Mutating a nanobody against a DnaB-like helicase domain

The target was a DNA helicase DnaB-like N-terminal domain-containing protein from Mycoplasmatota.

Target sequence, possibly a single domain: MAKVLPYHREAEQSVLGIIFLDPKEIVSVIDQLNQEDFFEQGHGLIFSAMKDLFQENLKIDYASVAARLEQTQNLERAGGKKYLFQLA

Starting nanobody, numbered sequentially along the chain: QVQLQESGGGLVQAGGSLRLSCKASGITGDPRYLTWYRQAPGKERELVALIIGGRAALTVDSVKGRFTISRDNVQNTVYLEMNNLKPEDTAVYYCNALYEVDLRDYWGQGTQVTVSS

Here is the predicted structure of the unmutated complex.
Amino acid sequence: MAKVLPYHREAEQSVLGIIFLDPKEIVSVIDQLNQEDFFEQGHGLIFSAMKDLFQENLKIDYASVAARLEQTQNLERAGGKKYLFQLA
Amino acid sequence: QVQLQESGGGLVQAGGSLRLSCKASGITGDPRYLTWYRQAPGKERELVALIIGGRAALTVDSVKGRFTISRDNVQNTVYLEMNNLKPEDTAVYYCNALYEVDLRDYWGQGTQVTVSS
């Protein structure tokens, strides 16, 4: 069970949302933040997908992140397509 | 026990600037998240800026280019520089921190910012 208060959820959502809005922002956090640093498992999975896409020189957006999460069978654990779209 | 204390709020005319401070006391250690939120009367609290890990500072679109979050590690103080203030920035501003040592959220009491037209 996660040991965090609800407000960490908002901070984590904001990090992911900022990257969706401007994918270049991942450069400023990629060396500072790992999947394990997210208290919400789903947020960590989304960030890991973004990091993988970045390292592979692929576009980071709703469609590519959703596809990557589906390929790794993590889409539902990440909150599903609806939740992912709301973050974007 | 960590305690956070905001200061620097006040009344300012539109277009003006303020710098908010959030000083941490107690056993702080390394922070994971350092965040500024604001809450206007009758509205839900919203995040405005954060620092993740050691140095990654991010701001939300509504204040991008106008607000800057920064940290002084020696003074254990987080700042929010607010420039080109608008009446819609009027709110109580809260700092929030999560520390690696105990993985708990800490909140300040809030500081009022009022921007007159």

Every structure and outcome here reflects a model's prediction of the interface, not a laboratory measurement.

The first mutant changed the nanobody's arginine 32 to glycine and tyrosine 33 to arginine in CDR1, and leucine 103 to glutamate in CDR3. The parent sequence, at this point the starting nanobody, had no reliable placement on the target and so no assignable contacts. The mutant ranked worse and was likewise unplaced.

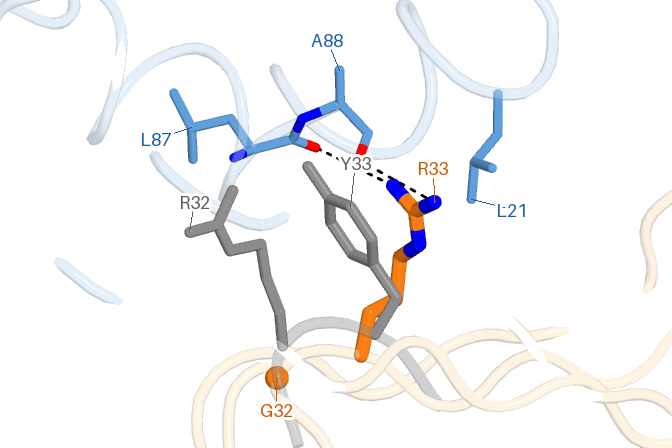
Arginine 32 to glycine and tyrosine 33 to arginine near target Leu21, Leu87 and Ala88, with the old binder overlaid on the new pose (old side chains gray, new orange, target residues blue). Throughout, dashed lines are the polar contacts of just the one model drawn; some don't hold up in repeat predictions, and the text doesn't count them.

The second mutant changed glycine 54 to isoleucine and leucine 58 to isoleucine in CDR2, and arginine 104 to glutamate in CDR3. Computed binding went down. The position on the target remained uncertain, leaving no contacts to interpret.

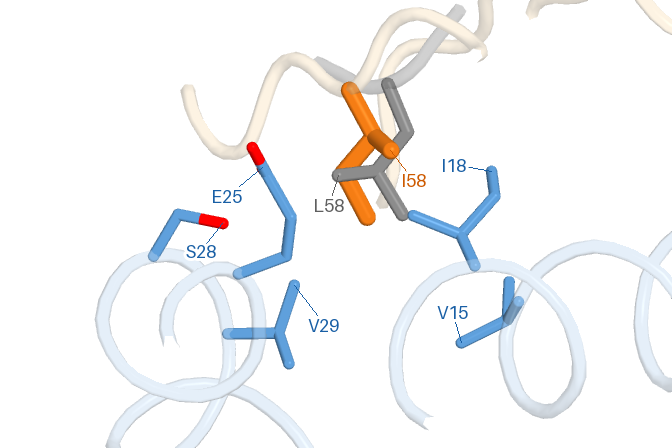
Leucine 58 to isoleucine, with target Val15, Ile18, Glu25 and Val29.

Three CDR2 mutations followed: isoleucine 52 to threonine, glycine 54 to threonine and arginine 55 to serine. This mutant underperformed in silico, and its small hydroxyl side chains brought no dependable binding mode.

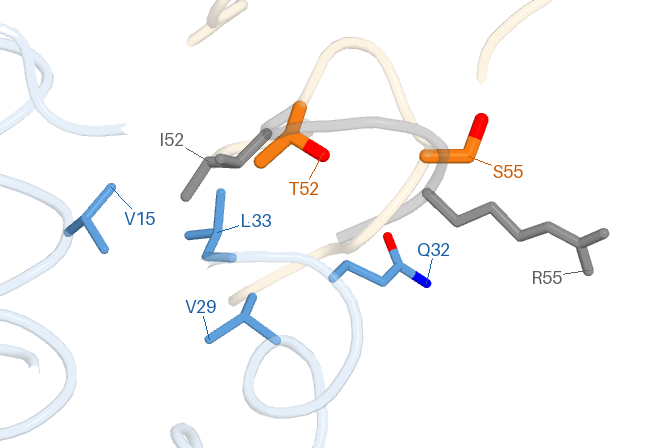
Isoleucine 52 to threonine and arginine 55 to serine, with target Val15, Val29, Gln32 and Leu33.

The next mutant combined arginine 32 to tyrosine with leucine 50 to arginine and threonine 59 to glutamate in CDR2. It came out behind in the prediction, again without a settled placement to explain why.

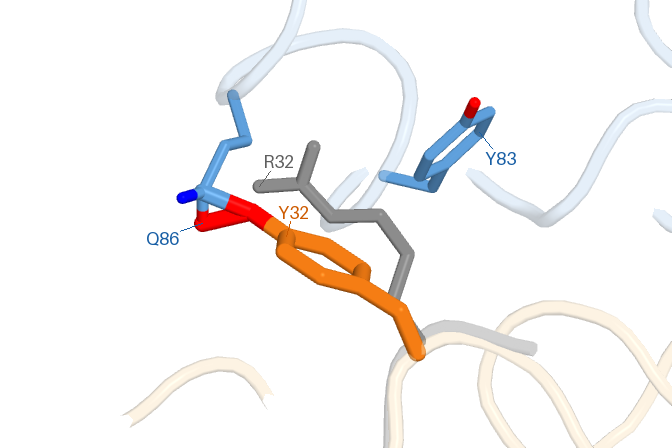
Arginine 32 to tyrosine near target Tyr83 and Gln86, with the old binder overlaid on the new pose.

Still from the starting sequence, glycine 53 to arginine and alanine 57 to asparagine in CDR2 were combined with leucine 103 to glutamate. Predicted binding was greatly improved, and this mutant became the parent sequence. The nanobody now had a defined position. Arg53 formed a salt bridge with target Asp37 and a hydrogen bond to the backbone of target Gln32, while Glu103 rested against target Phe39 and Asn57 made no persistent contact. Arginine's long, positive side chain can reach an acid and a backbone carbonyl at once, a plausible anchor, although the three mutations were not separated.

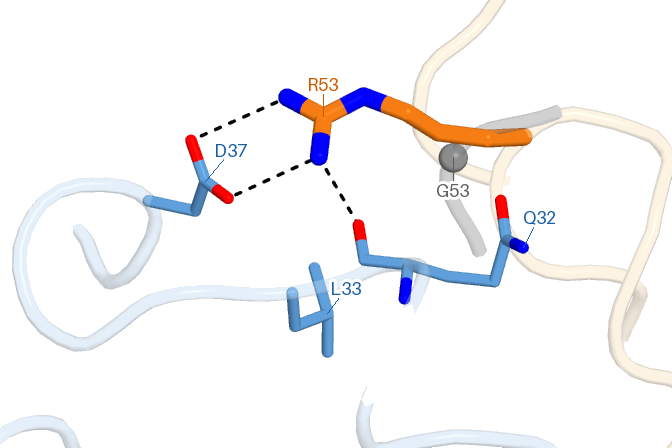
Glycine 53 to arginine, with target Gln32, Leu33 and Asp37.

On this new parent, tyrosine 33 was changed to phenylalanine and, in CDR3, leucine 98 to phenylalanine and aspartate 105 to leucine. The old residues had touched target Ala11, His8 and Tyr7, respectively. The mutant ranked far worse. Those contacts survived, and Phe33 and Phe98 also reached target Glu12 and Phe39. In CDR2, however, Ile52 lost target Val15 and Gln32, and Ala56 traded target Ser28 for Gln32. The more hydrophobic set may have gained local contacts at the cost of that loop's fit.

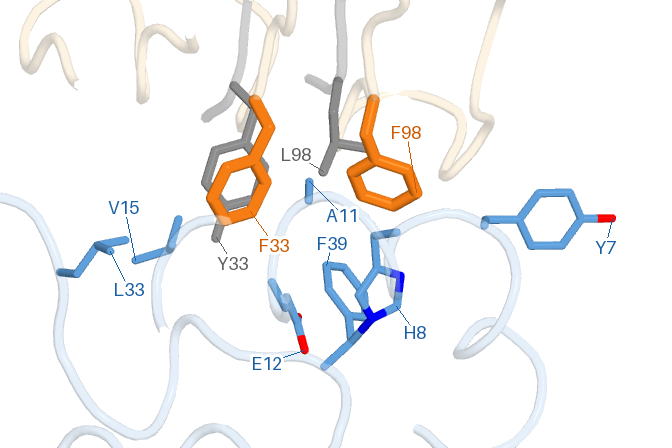
Tyrosine 33 to phenylalanine and leucine 98 to phenylalanine, with target His8, Ala11, Glu12 and Phe39.

Another mutant altered CDR3 alone: glutamate 100 to aspartate, valine 101 to glutamate and arginine 104 to glutamate. Glu100 had sat near the like charge of target Asp37, and the other two had no stable partners. Computed binding went up, and all three mutations were carried forward. Asp100 remained near target Asp37, Glu101 found no lasting partner and Glu104 only grazed target Leu5. Elsewhere, Arg53 gained packing against target Gln32, and Leu98 against target Phe39. Any benefit was probably indirect, perhaps through the shape of the loop.

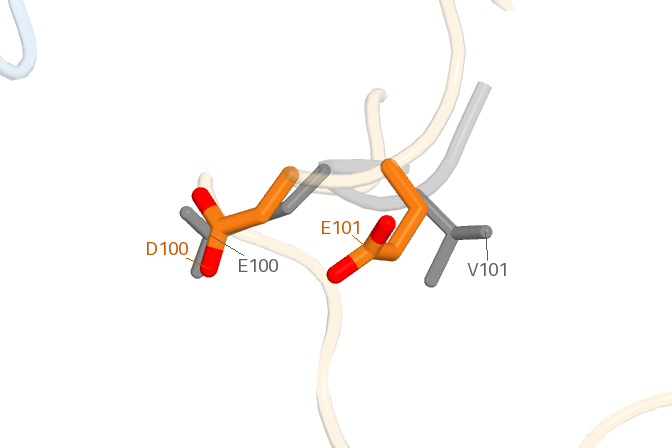
Glutamate 100 to aspartate and valine 101 to glutamate, with no target residue close enough to draw.

Leucine 98, which lay against target His8 and Phe39, was then changed to isoleucine. The mutant outperformed the parent sequence in silico and replaced it. Ile98 kept only the His8 contact, while framework Tyr37 and Arg45 lost hydrogen bonds to target Tyr7. The contacts did not explain the gain, though isoleucine, which branches closer to the backbone, may have steadied CDR3.

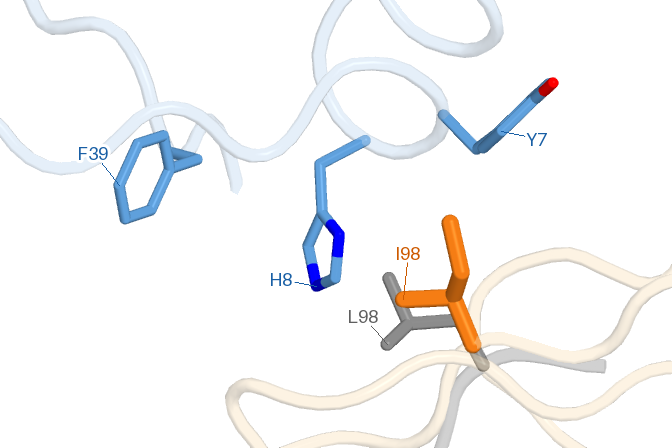
Leucine 98 to isoleucine, with target Tyr7, His8 and Phe39.

At the base of CDR3, asparagine 96, which just brushed target Tyr7, was changed to valine. Predicted binding was sharply reduced. Val96 made no consistent contact. Framework Tyr37 and Arg45 gained polar interactions with target Glu10, but Tyr33 lost target Leu33 and Leu58 lost target Val15. Asn96 may therefore have helped orient the binding face despite scarcely meeting the target itself.

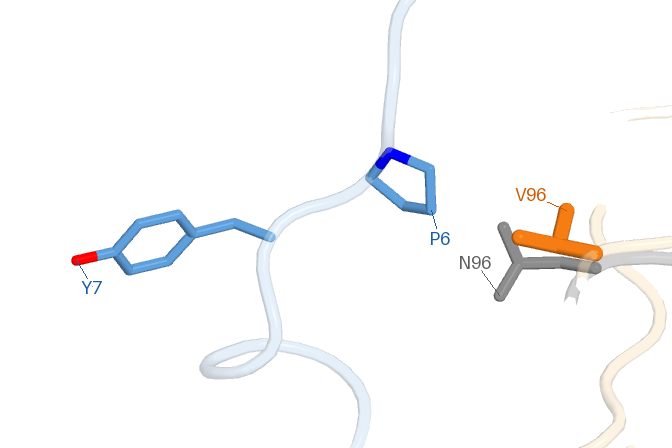
Asparagine 96 to valine, with target Pro6 and Tyr7.

The following mutant changed arginine 32 to lysine, isoleucine 52 to phenylalanine and alanine 56 to valine. Arg32 had lain against target Leu33 and Asp37, hydrogen bonding to the latter's backbone. Ile52 had nestled among target Val15, Val29, Gln32 and Leu33, and Ala56 against target Ser28 and Val29. The mutant came out far behind in the prediction. Lys32 moved to target Phe39, Phe52 exchanged target Val29 and Gln32 for Asp37 and Phe38, and Val56 exchanged target Ser28 for Leu33. Arg53 also lost target Gln32. The added bulk in CDR2 probably pushed the loop along the surface, though no single mutation could be blamed.

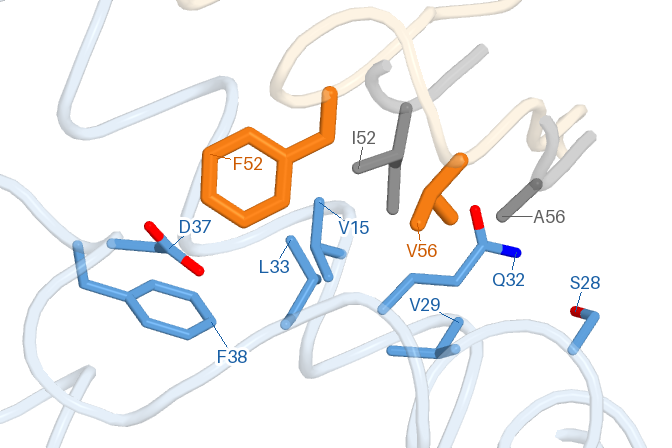
Isoleucine 52 to phenylalanine and alanine 56 to valine, with target Val15, Ser28, Val29, Leu33 and Phe38.

Next came arginine 32 to tyrosine, isoleucine 52 to glutamine and arginine 55 to tyrosine. The first two old residues had the contacts just described, and Arg55 had leaned on target Gln32. Computed binding fell steeply, and the nanobody could no longer be placed reliably. Putting a polar amide among the target's valines and leucine was one possible cause, as was the loss of either arginine.

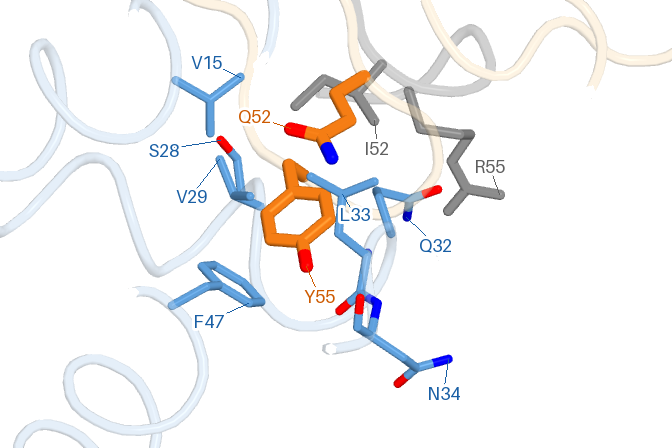
Isoleucine 52 to glutamine and arginine 55 to tyrosine, overlaid on the parent's pose, with target Val15, Val29, Gln32 and Leu33.

Isoleucine 52 to phenylalanine was also tried with arginine 53 to lysine and isoleucine 98 to leucine. In the parent sequence, Ile52 occupied the patch around target Val15, Arg53 linked target Gln32 and Asp37, and Ile98 touched target His8. This mutant ranked much worse. Leu98 still met target His8, but Phe52 again shifted toward target Phe38. Lys53 lay against target Leu33 and Asp37 with neither the salt bridge nor the hydrogen bond. A positive charge alone apparently did not preserve the anchor, at least beside the larger residue 52.

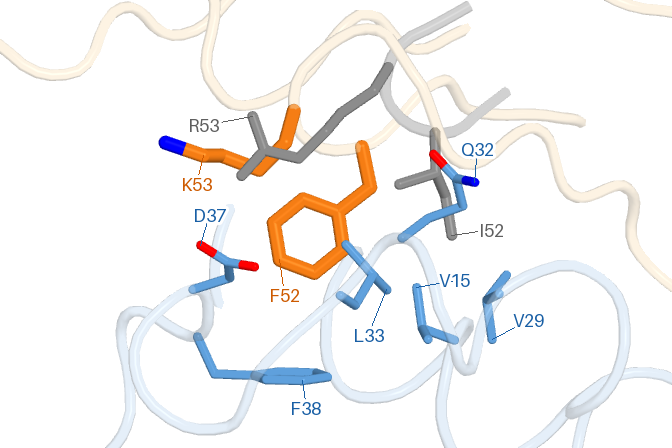
Isoleucine 52 to phenylalanine and arginine 53 to lysine, with target Val15, Gln32, Leu33, Asp37 and Phe38.

Asparagine 57, in marginal contact with target Glu25, was changed to glutamate. Predicted binding was essentially unchanged, and the parent sequence was kept. Glu57 was just as peripheral, probably too loosely engaged for the like charges to matter.

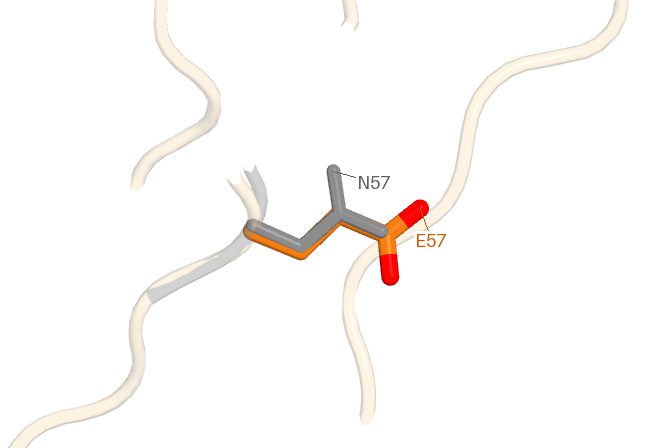
Asparagine 57 to glutamate, with no target residue close enough to draw.

Its neighbor alanine 56, whose methyl group sat against target Ser28 and Val29, was changed to glycine. The mutant underperformed badly in silico and had no dependable placement. Glycine removes the methyl group and loosens the backbone, and either effect could have undone a close fit.

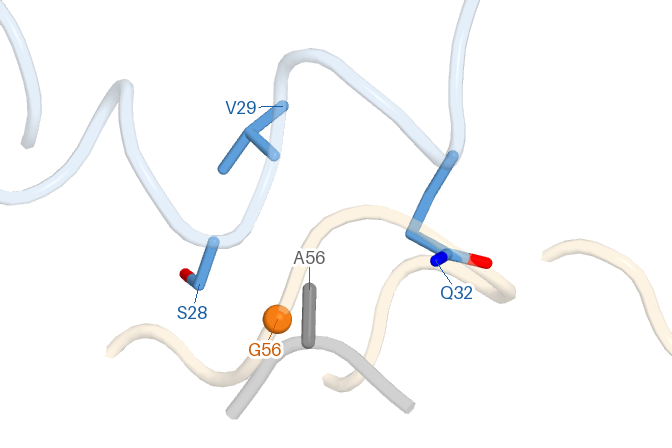
Alanine 56 to glycine, overlaid on the parent's pose, with target Ser28, Val29 and Gln32.

The same contact was tested by changing alanine 56 to proline. Computed binding again dropped a long way, and the placement became uncertain. Proline adds bulk, restricts the backbone and removes its amide hydrogen. Together with the glycine mutant, this suggested that the site needed both alanine's size and its backbone geometry.

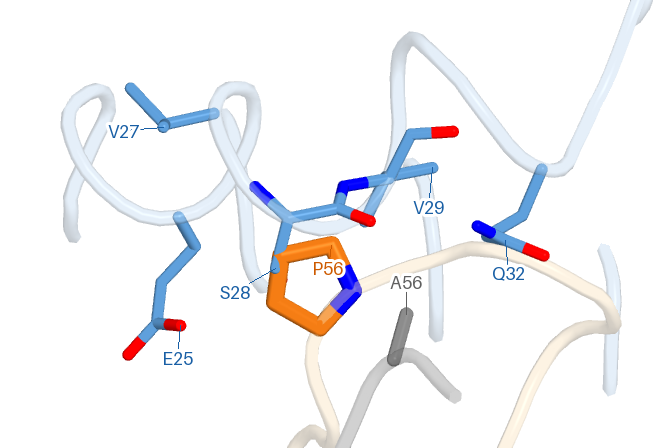
Alanine 56 to proline, overlaid on the parent's pose, with target Ser28, Val29 and Gln32.

Arginine 53, the link between target Gln32 and Asp37, was then changed to histidine. The mutant finished well behind in the prediction. His53 hydrogen bonded to target Asp37, but the salt bridge and the Gln32 contacts disappeared, and Arg32 and Tyr33 moved from target Leu33 toward Phe39. Shorter and mostly uncharged, histidine seemed unable to hold both partners.

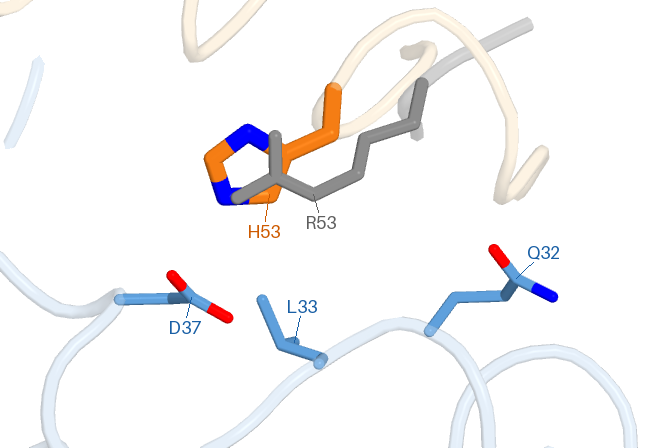
Arginine 53 to histidine, with target Gln32, Leu33 and Asp37.

Another single mutation changed arginine 32, which met target Leu33 and Asp37, to phenylalanine. Predicted binding was greatly reduced. Phe32 touched both residues but lacked the hydrogen bond to the Asp37 backbone, and Tyr33, Tyr37 and Ile52 each lost some packing. Covering the surface was evidently not enough, and arginine's polar tip probably helped align the interface.

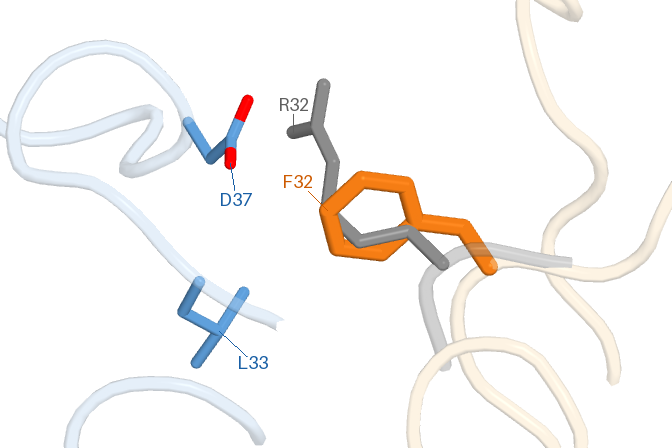
Arginine 32 to phenylalanine, with target Leu33 and Asp37.

Glutamate 104, now lightly touching target His8, was changed to asparagine. The mutant ranked level with the parent sequence, which was retained. Asn104 made the same faint contact, suggesting that a negative charge here contributed little.

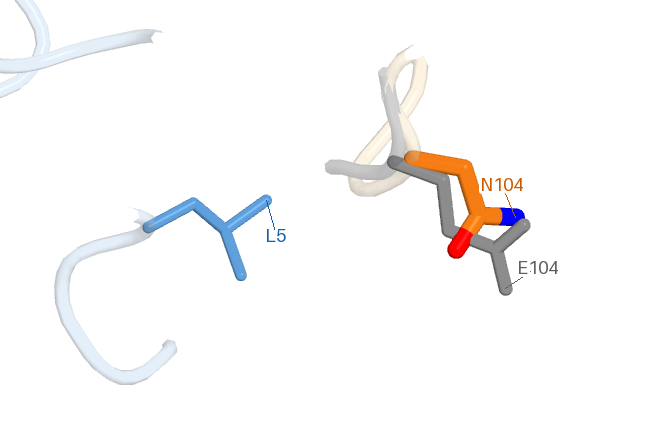
Glutamate 104 to asparagine, with target Leu5.

Isoleucine 52, seated among target Val15, Val29, Gln32 and Leu33, was changed on its own to tryptophan. Computed binding went down sharply, and the nanobody shifted on the target. Like phenylalanine before it, Trp52 left target Val29 and Gln32 for Asp37 and Phe38. Arg53 lost its hydrogen bond to target Gln32, and Arg32 and Tyr33 lost target Leu33. The recurring displacement suggested that an aromatic ring was too large for this site.

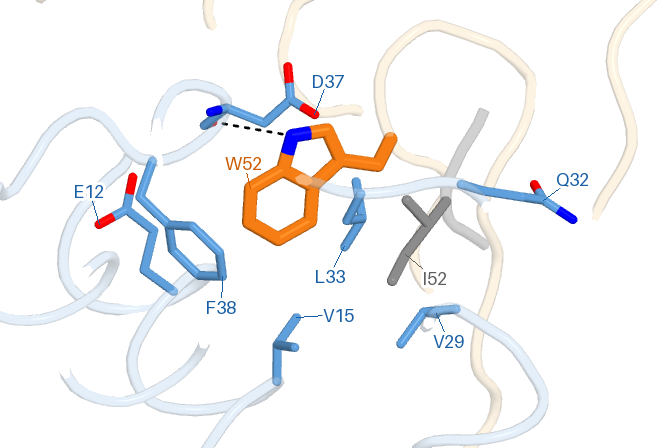
Isoleucine 52 to tryptophan, with target Val15, Val29, Gln32, Leu33, Asp37 and Phe38.

The best design was thus the mutant that introduced Ile98, which also carried Arg53, Asn57, Asp100, Glu101, Glu103 and Glu104. It ranked far better than the starting nanobody and had a confidently predicted interface.

Final sequence: QVQLQESGGGLVQAGGSLRLSCKASGITGDPRYLTWYRQAPGKERELVALIIRGRANLTVDSVKGRFTISRDNVQNTVYLEMNNLKPEDTAVYYCNAIYDEDEEDYWGQGTQVTVSS

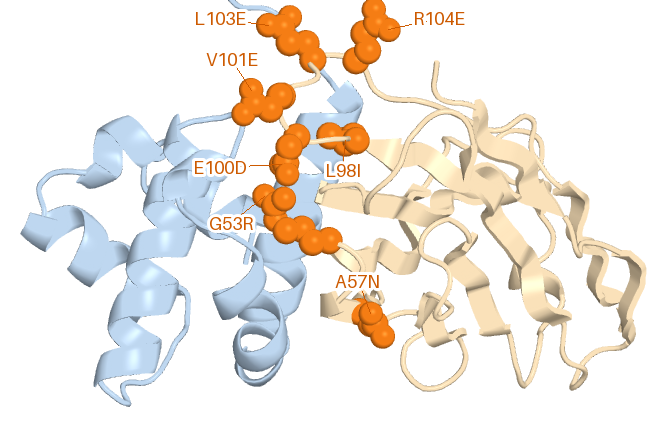
The final complex, with the target pale blue, the nanobody pale orange and side chains that differ from the start as orange spheres.

Against this target, the predictions favored a compact, nonpolar CDR2 surface held in place by arginines. The nanobody's Ile52, Ala56 and Leu58 covered the helical patch around target Val15, Ile18, Ser28, Val29 and Leu33. Arg53 joined the backbone of target Gln32 to the Asp37 side chain, and Arg32 bonded to the Asp37 backbone. Nearby, Tyr33 lay against target Ala11 and Leu33. Isoleucine was preferred to leucine at position 98, beside target His8, and asparagine to valine at 96. Asp105 and framework Tyr37 and Trp107 met target Tyr7, while Lys64 formed salt bridges with target Asp22 and Glu25, though none of these contacts was tested alone.

The predictions disfavored aromatic bulk at nanobody position 52, glycine or proline at 56, and the replacements tried for Arg32 and Arg53, while peripheral positions 57 and 104 tolerated either an amide or an acid. New contacts did not make up for dislodging CDR2 from its fit around target Val15, Val29 and Gln32.